A tyrosine on one of the target's helices lay at the middle of the site studied here, offering a broad aromatic face to a 67-residue minibinder. The target was a plant invertase/pectin methylesterase inhibitor from Trifolieae, possibly a single domain of the full protein. Every structure and binding outcome below was computed, and none was measured.

Target sequence: MVSDILQNATNTLNYIQVLVSQTKDLQLQRKLSICAETYIPLVKTVLPQAIDSINQKKYGLAAYSMVYIGKEIDSCNKQFSSSPLGDRTSFLHKLLDIAAAILKQLISG

Starting binder: MSREAARRLREIVEEALRRGLASEDQARRFLEALDRGDIDRMIDVSLEIPDSNVGRRLHPILVAESQ

Backbone model:
């Protein structure tokens, strides 16, 4: 589950970088670049740390990271009135919500 | 929790309060939890704060101190 989230976030970052390279509108390009800067640490650091937390059975910490990532991708997406990322961000957010719910149930065990 | 991490967390939340990025109630509840070392409560309150930059500054410290 969380490895699928990492793969999805990585694919989304790659797509953002393609859009940055293709976009001629300076303002749109700046907004997309902010999104790339948001996703890079999520892919390189936050998600790998969450996977490590799960491996150590620190489920509360991993659940926190899932909610945190959701807020970060929302901050990127709220820049657009019509998101150029399409359904990618809403799908990723659903994966994050499901993961957080499962991880929170494991805290109680 | 380290004294340095506690000081850093306090600075971030107090600055957020001064800038109007966190409510008085949010800051109070966070700082009360900080004084008790209640990391789980600090996490819950940190997620209520809407500003992404505040969350971004708190997240790595809370992760590190949660073991």

That tyrosine was Y64. Around it on the target lay the nonpolar V46, L61 and V67, another tyrosine, Y68, and the charged K71 and E72. The starting binder met this surface with its third and fourth helices and the loop between them, whose I49 made a backbone hydrogen bond to target K71. Each round applied one mutation to the current lead, the best design up to that point.

## Round 1: L62F

Binder L62, in helix 4, rested against target Y64, and L62F exchanged it for an aromatic ring. Versus the starting design, the variant was predicted to bind much worse. No reliable binding pose emerged, so there were no new contacts to interpret. Aromatic rings often pair well, but phenylalanine may have been the wrong shape for this space.

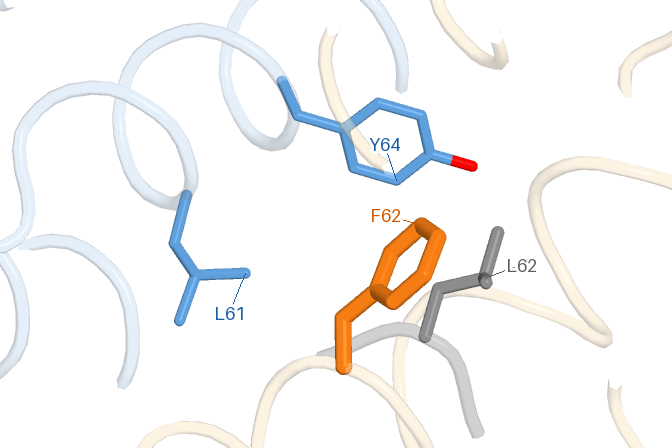
L62F near target L61 and Y64, with the old side chain in gray, the new one in orange and target residues in blue. These views use one predicted model apiece and draw its polar contacts as dashes; only those that persist from model to model count as bonds in the text.

## Round 2: H59M

Binder H59, also in helix 4, lay against target V46, Y64 and Y68 and hydrogen-bonded to S65. H59M substituted a flexible, nonpolar chain. The computed result was a large regression from the current lead. The complex could not be modelled with confidence, perhaps because this spot needed a polar group.

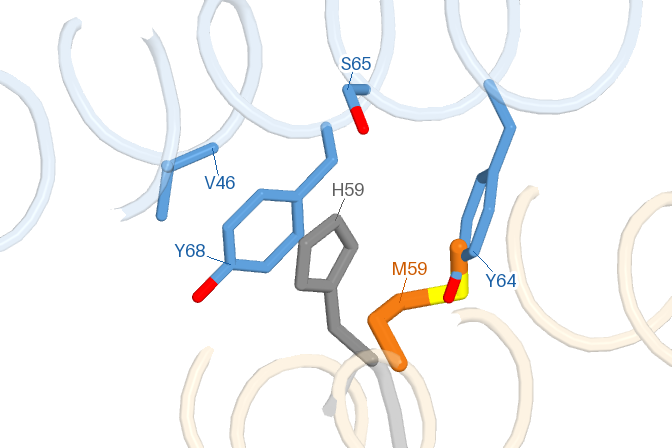
H59M superimposed on the lead's pose, with target V46, Y64, S65 and Y68.

## Round 3: L58A

L58A cut a helix 4 leucine that only grazed target Y64 down to a methyl group. This binder was predicted to underperform the current lead badly, and its placement became uncertain. So faint a contact did not explain the loss. The leucine may have supported the binder's own fold.

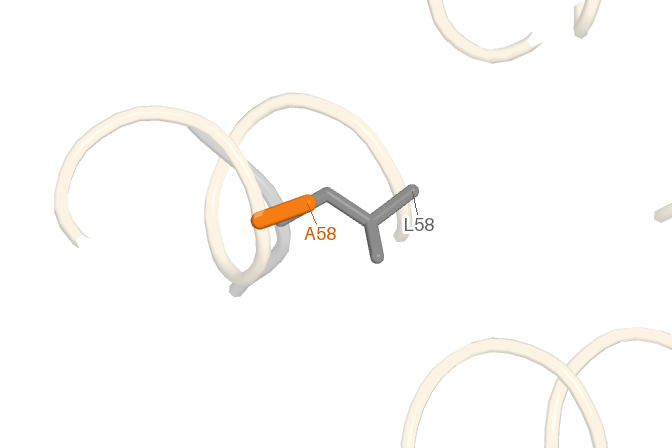
L58A, with no target residue close enough to be drawn.

## Round 4: R56L

Binder R56 reached from helix 4 to form a salt bridge with target E72. With R56L, the binder was expected to grip the target far less well. The prediction settled on no clear pose. Leucine is shorter than arginine and uncharged, so losing the ion pair was the likely cause.

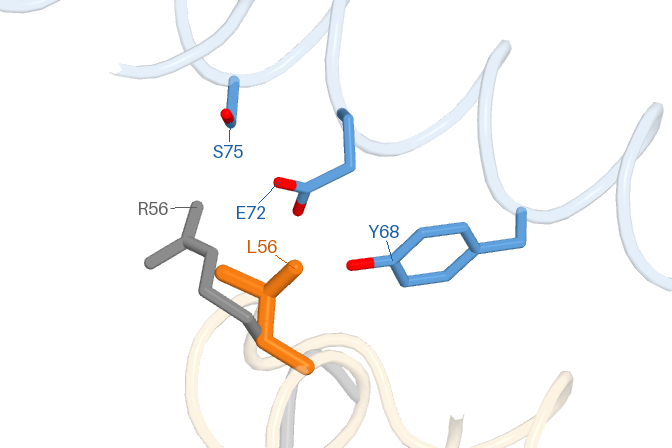
R56L superimposed on the lead's pose, with target Y68, E72 and S75.

## Round 5: H59W

H59W placed a larger ring system where the histidine met target V46, Y64, S65 and Y68. Versus the current lead, predicted binding was much weaker. Again no trustworthy pose was found. Tryptophan retains a ring NH, but it was probably too bulky and too hydrophobic for the position.

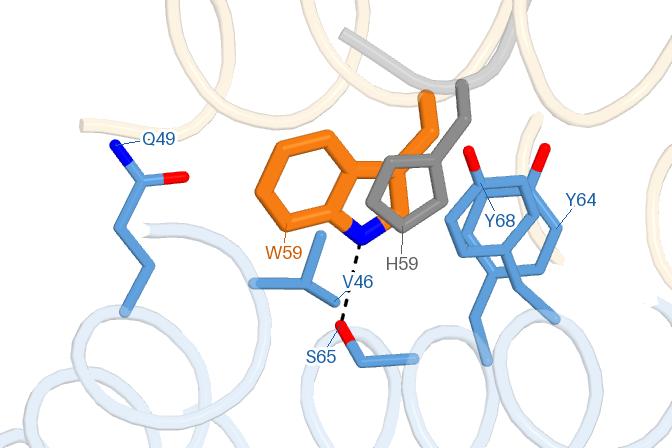
H59W among target V46, Q49, Y64, S65 and Y68.

## Round 6: S46A

Binder S46, in helix 3, brushed target Y64 and K71, and S46A removed its hydroxyl. The prediction showed a regression from the current lead, though a milder one than before. The pose was uncertain, and the serine's marginal contacts offered little explanation. Its hydroxyl may have helped shape the end of the helix.

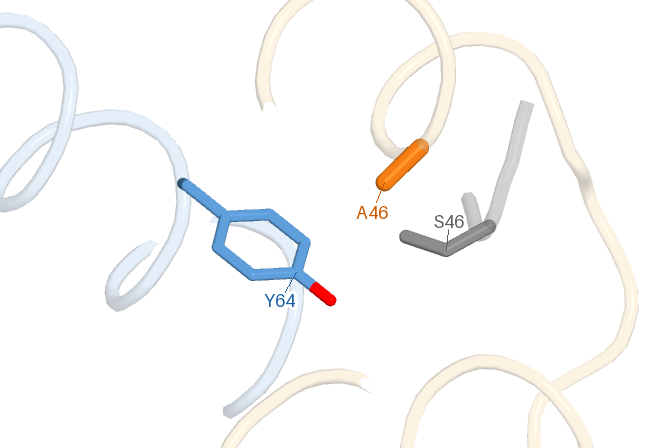
S46A beside target Y64.

## Round 7: S52V

Binder S52, near the start of helix 4, made only glancing contact with target E72 and S75. The binder with S52V was predicted to outbind the current lead. The valine now sat against both residues, and its branched side chain probably filled space that serine had left open. Even polar target residues have carbon atoms that a small hydrophobic group can cover. S52V was carried forward.

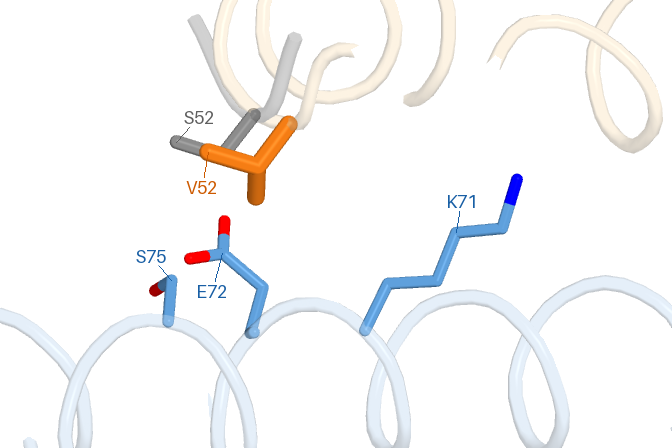
S52V near target K71, E72 and S75.

## Round 8: R56Y

R56Y replaced the arginine paired with target E72 by a tyrosine. With this mutation, the modelled grip on the target was far poorer, and no dependable pose remained. A tyrosine hydroxyl can donate a hydrogen bond to a carboxylate, but that apparently could not substitute for a positive charge on a flexible chain.

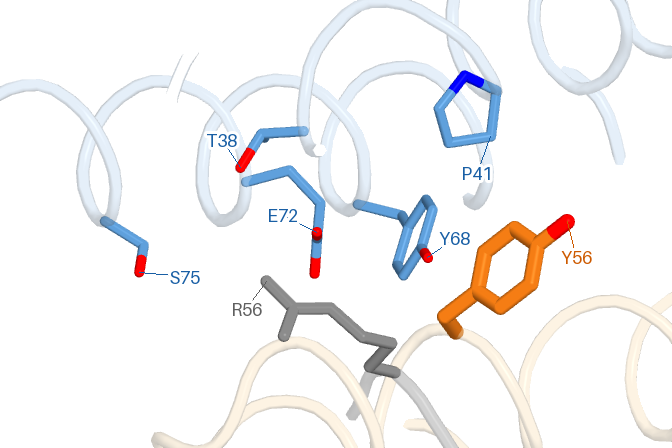
R56Y with target T38, P41, Y68, E72 and S75.

## Round 9: R56H

R56H put histidine in place of the same salt bridge partner of target E72. Versus the current lead, it was predicted to bind much worse, with no well-defined pose. Histidine is short and mostly neutral at physiological pH. Taken with leucine and tyrosine, it suggested that the position needed arginine's charge, its reach, or both.

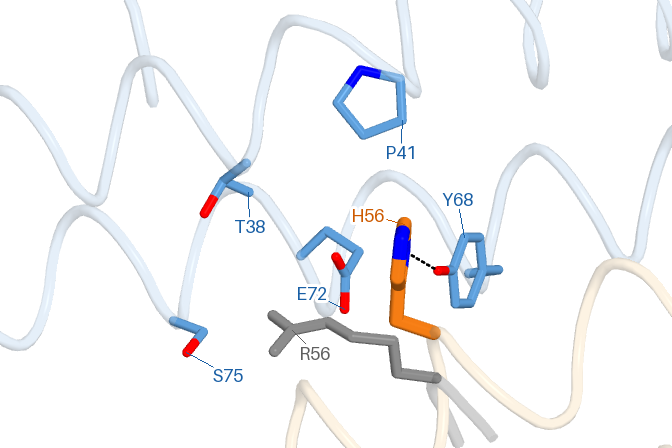
R56H with target T38, P41, Y68, E72 and S75.

## Round 10: L47Y

Binder L47, in helix 3, nestled against target Y64 and V67 while its backbone hydrogen-bonded to K71. L47Y was computed to be a large regression from the current lead. The binder could no longer be placed reliably. A side-chain swap leaves the backbone's bonding groups intact, so the likelier trouble was a long, rigid ring crowding a patch that suited leucine.

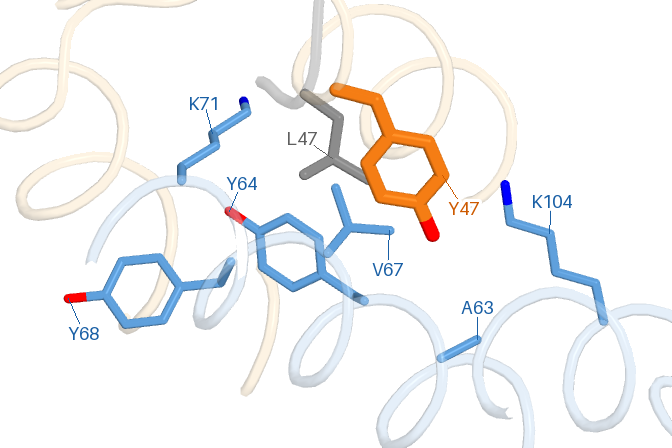
L47Y among target A63, Y64, V67, Y68, K71 and K104.

## Round 11: L58V

L58V shortened the leucine that skimmed target Y64 while keeping the position hydrophobic. The variant was predicted to underperform the current lead. It adopted a different pose, in which V58 had no consistent contact with the target. Valine is smaller and less suited to helices than leucine, which may have altered how helix 4 sat within the binder.

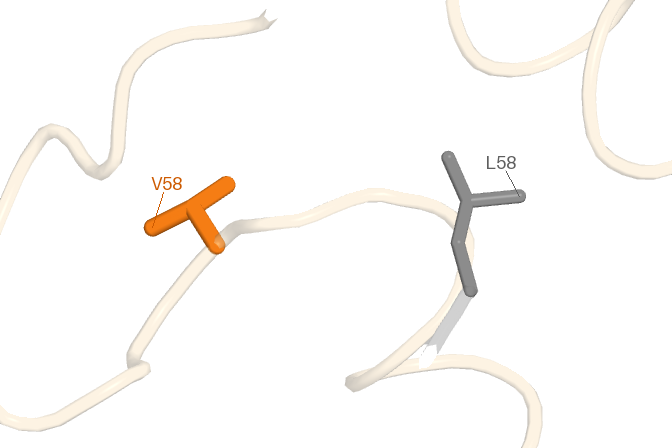
L58V with the earlier binder superimposed on the variant's pose and no target residue close enough to be drawn.

## Round 12: L58I

L58I exchanged that same lightly contacting leucine for its isomer, moving the branch closer to the backbone. With L58I, the binder was expected to hold the target far more weakly. The pose changed here too, and I58 made no lasting target contact. Since alanine, valine and isoleucine all lost ground, leucine's particular shape seemed to matter, probably for packing inside the binder.

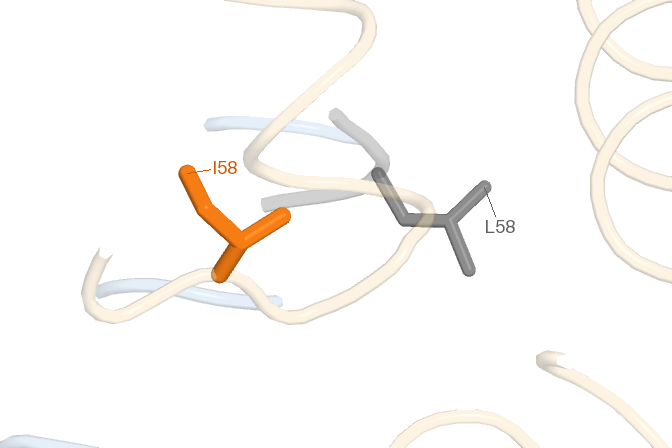
L58I with the earlier binder superimposed on the variant's pose and no target residue close enough to be drawn.

## Round 13: G55V

Binder G55, in helix 4, lay just within reach of target Y68, and G55V gave it a side chain. Versus the current lead, the variant was predicted to bind about equally well. V55 leaned on Y68, and binder V52 picked up contact with target K71. Why this brought no gain was unclear, but added contact evidently did not guarantee a better design. The lead kept its glycine.

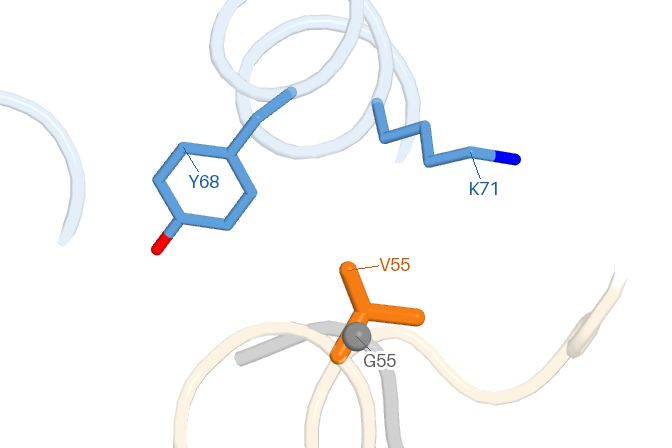
G55V beside target Y68 and K71.

## Round 14: H59V

H59V put a short, branched side chain in place of the histidine that touched target V46, Y64, S65 and Y68. The prediction was a steep regression from the current lead, without a credible pose. Valine lacks both the reach and the polarity of histidine, and either shortfall could have been responsible.

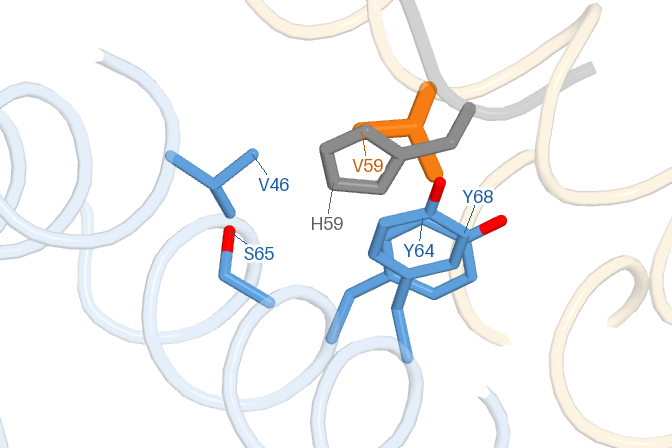
H59V with target V46, Y64, S65 and Y68.

## Round 15: H59Q

H59Q offered an amide instead of the histidine ring that lay by the target's tyrosines and V46 and bonded to S65. This binder was predicted to outbind the current lead. Q59 stayed against Y64 and Y68 but gave up the V46 contact and the S65 hydrogen bond, so neither was indispensable. Given the results with methionine, tryptophan and valine, the position appeared to favor a polar side chain of moderate size. Glutamine's flexibility may have let it fit the tyrosines better. H59Q joined S52V in the lead.

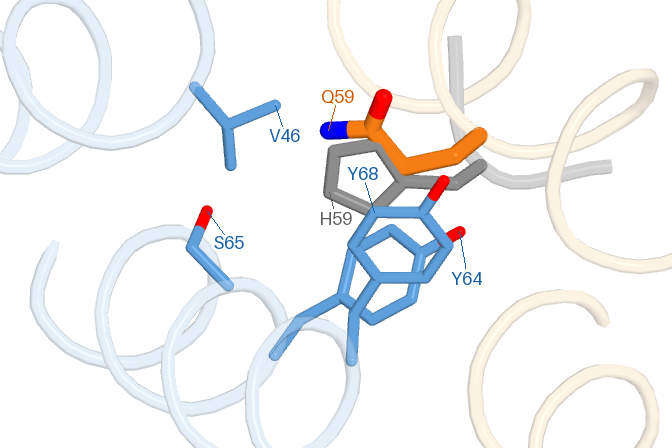
H59Q with target V46, Y64, S65 and Y68.

## Round 16: I43M

Binder I43, in helix 3, sat against target Y64, and I43M made it longer and unbranched. With I43M, the modelled grip on the target was much stronger. The methionine touched L61 as well as Y64. Elsewhere, binder L47 gained contact with target Y68, while binder L62 drew back from Y64. A slender, flexible chain probably spanned the hydrophobic patch better and let the interface settle. The mutation was kept alongside S52V and H59Q.

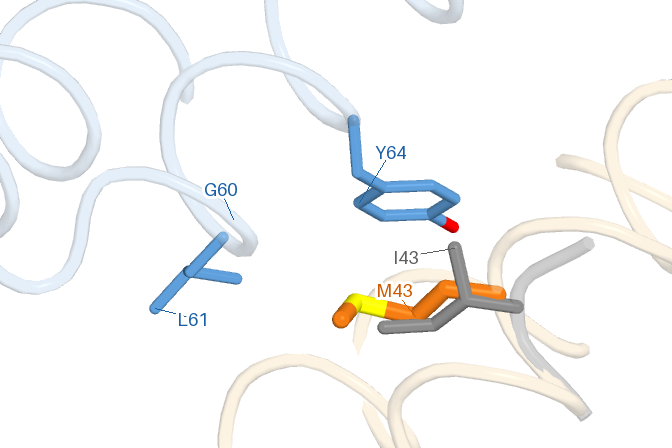
I43M near target G60, L61 and Y64.

## Round 17: S46Y

S46Y introduced a large ring at the serine on the fringe of target Y64 and K71. Versus the current lead, it was predicted to bind far worse. Y46 did reach target Y68, and binder D40 and D44 formed hydrogen bonds to Y64, the former through backbone, with D44 also lying against it. However, binder M43 lost target L61 and binder Q59 lost target Y64. The ring seemed to have shifted the interface, trading valuable contacts for poorer ones. Neither alanine nor tyrosine had matched the small, polar serine.

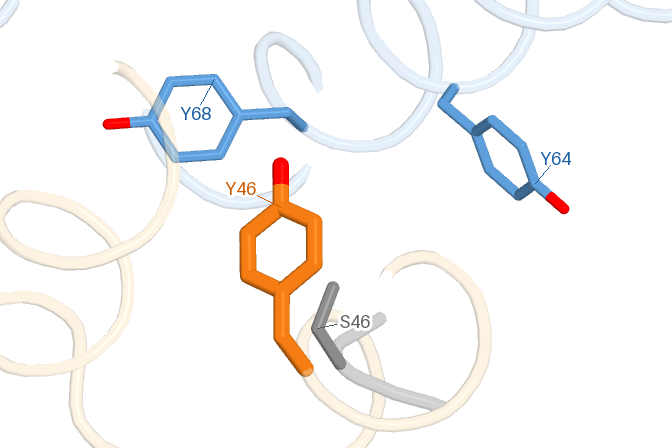
S46Y beside target Y64 and Y68.

## Round 18: L62E

L62E placed a negative charge at a leucine that by now only brushed target Y64. The computed outcome was a large regression from the current lead, and the pose was unresolved. The slight target contact could not account for this. As phenylalanine had also fared poorly, an aliphatic side chain here may have been needed to hold the binder's helices in place.

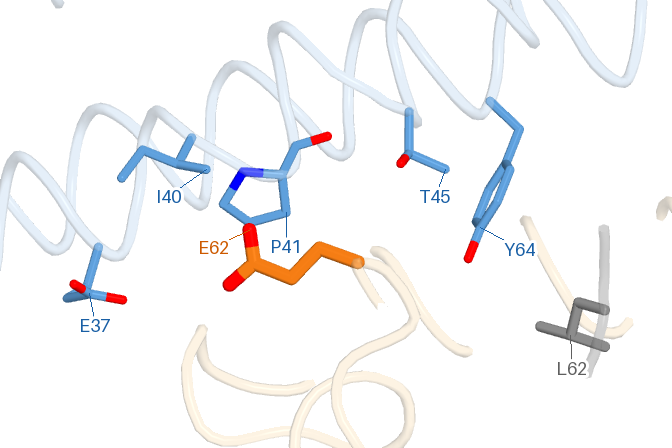
L62E superimposed on the lead's pose, with target E37, I40, P41, T45 and Y64.

## Round 19: M43W

Binder M43 spanned target L61 and Y64, and M43W replaced it with the largest aromatic side chain. The variant was predicted to underperform the current lead by a wide margin. No convincing pose was obtained. The patch that accommodated isoleucine and favored methionine probably had no room for a rigid double ring.

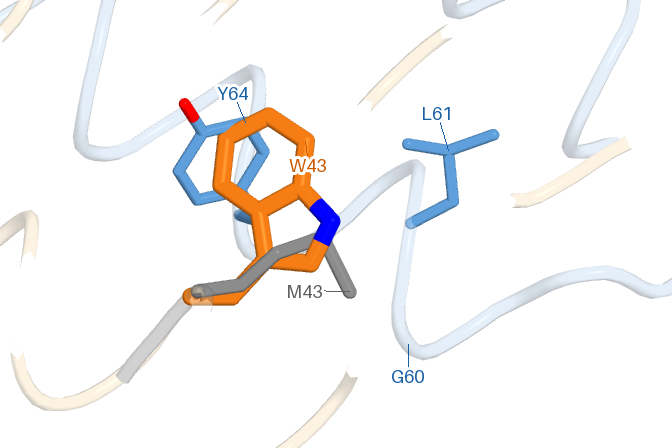
M43W superimposed on the lead's pose, with target G60, L61 and Y64.

## The resulting design

The best design overall carried I43M+S52V+H59Q. It was predicted to bind far better than the starting binder, and its interface was modelled with confidence.

Final binder: MSREAARRLREIVEEALRRGLASEDQARRFLEALDRGDIDRMMDVSLEIPDVNVGRRLQPILVAESQ

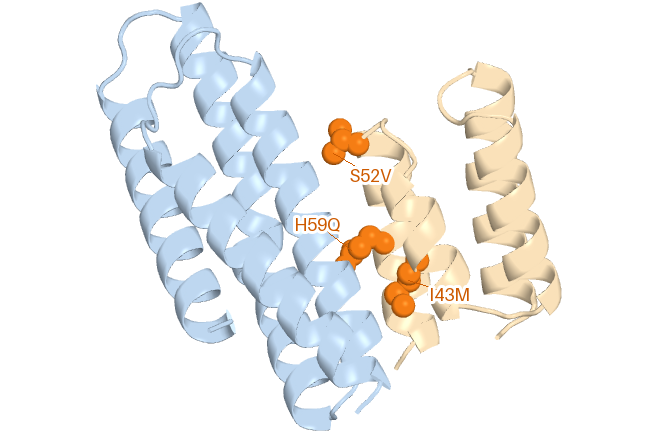
The whole final complex, with the target in pale blue, the binder in pale orange and the side chains that differ from the start as orange spheres.

The predictions favored covering the target's Y64 and its neighbors with nonaromatic side chains. At binder position 43, flexible methionine bridged target L61 and Y64. At 47, leucine lay across Y64, V67 and Y68, and at 59, polar, medium-sized glutamine rested on both tyrosines. Binder V63 and S66, which were never varied, also covered target L61.

Toward the charged side of the site, the predictions favored arginine at binder position 56, which paired with target E72 and, in the final model, hydrogen-bonded to T38. A small hydrophobic valine at 52 sat against target S75, while the backbone of binder L47 and I49 hydrogen-bonded to target K71.

The models argued against large aromatic residues at binder positions 43, 46, 47, 56, 59 and 62, against nonpolar residues at 59, and against giving up the arginine at 56. They also favored leaving binder S46, L58 and L62 alone: these residues had little contact with the target, yet every replacement tried weakened predicted binding.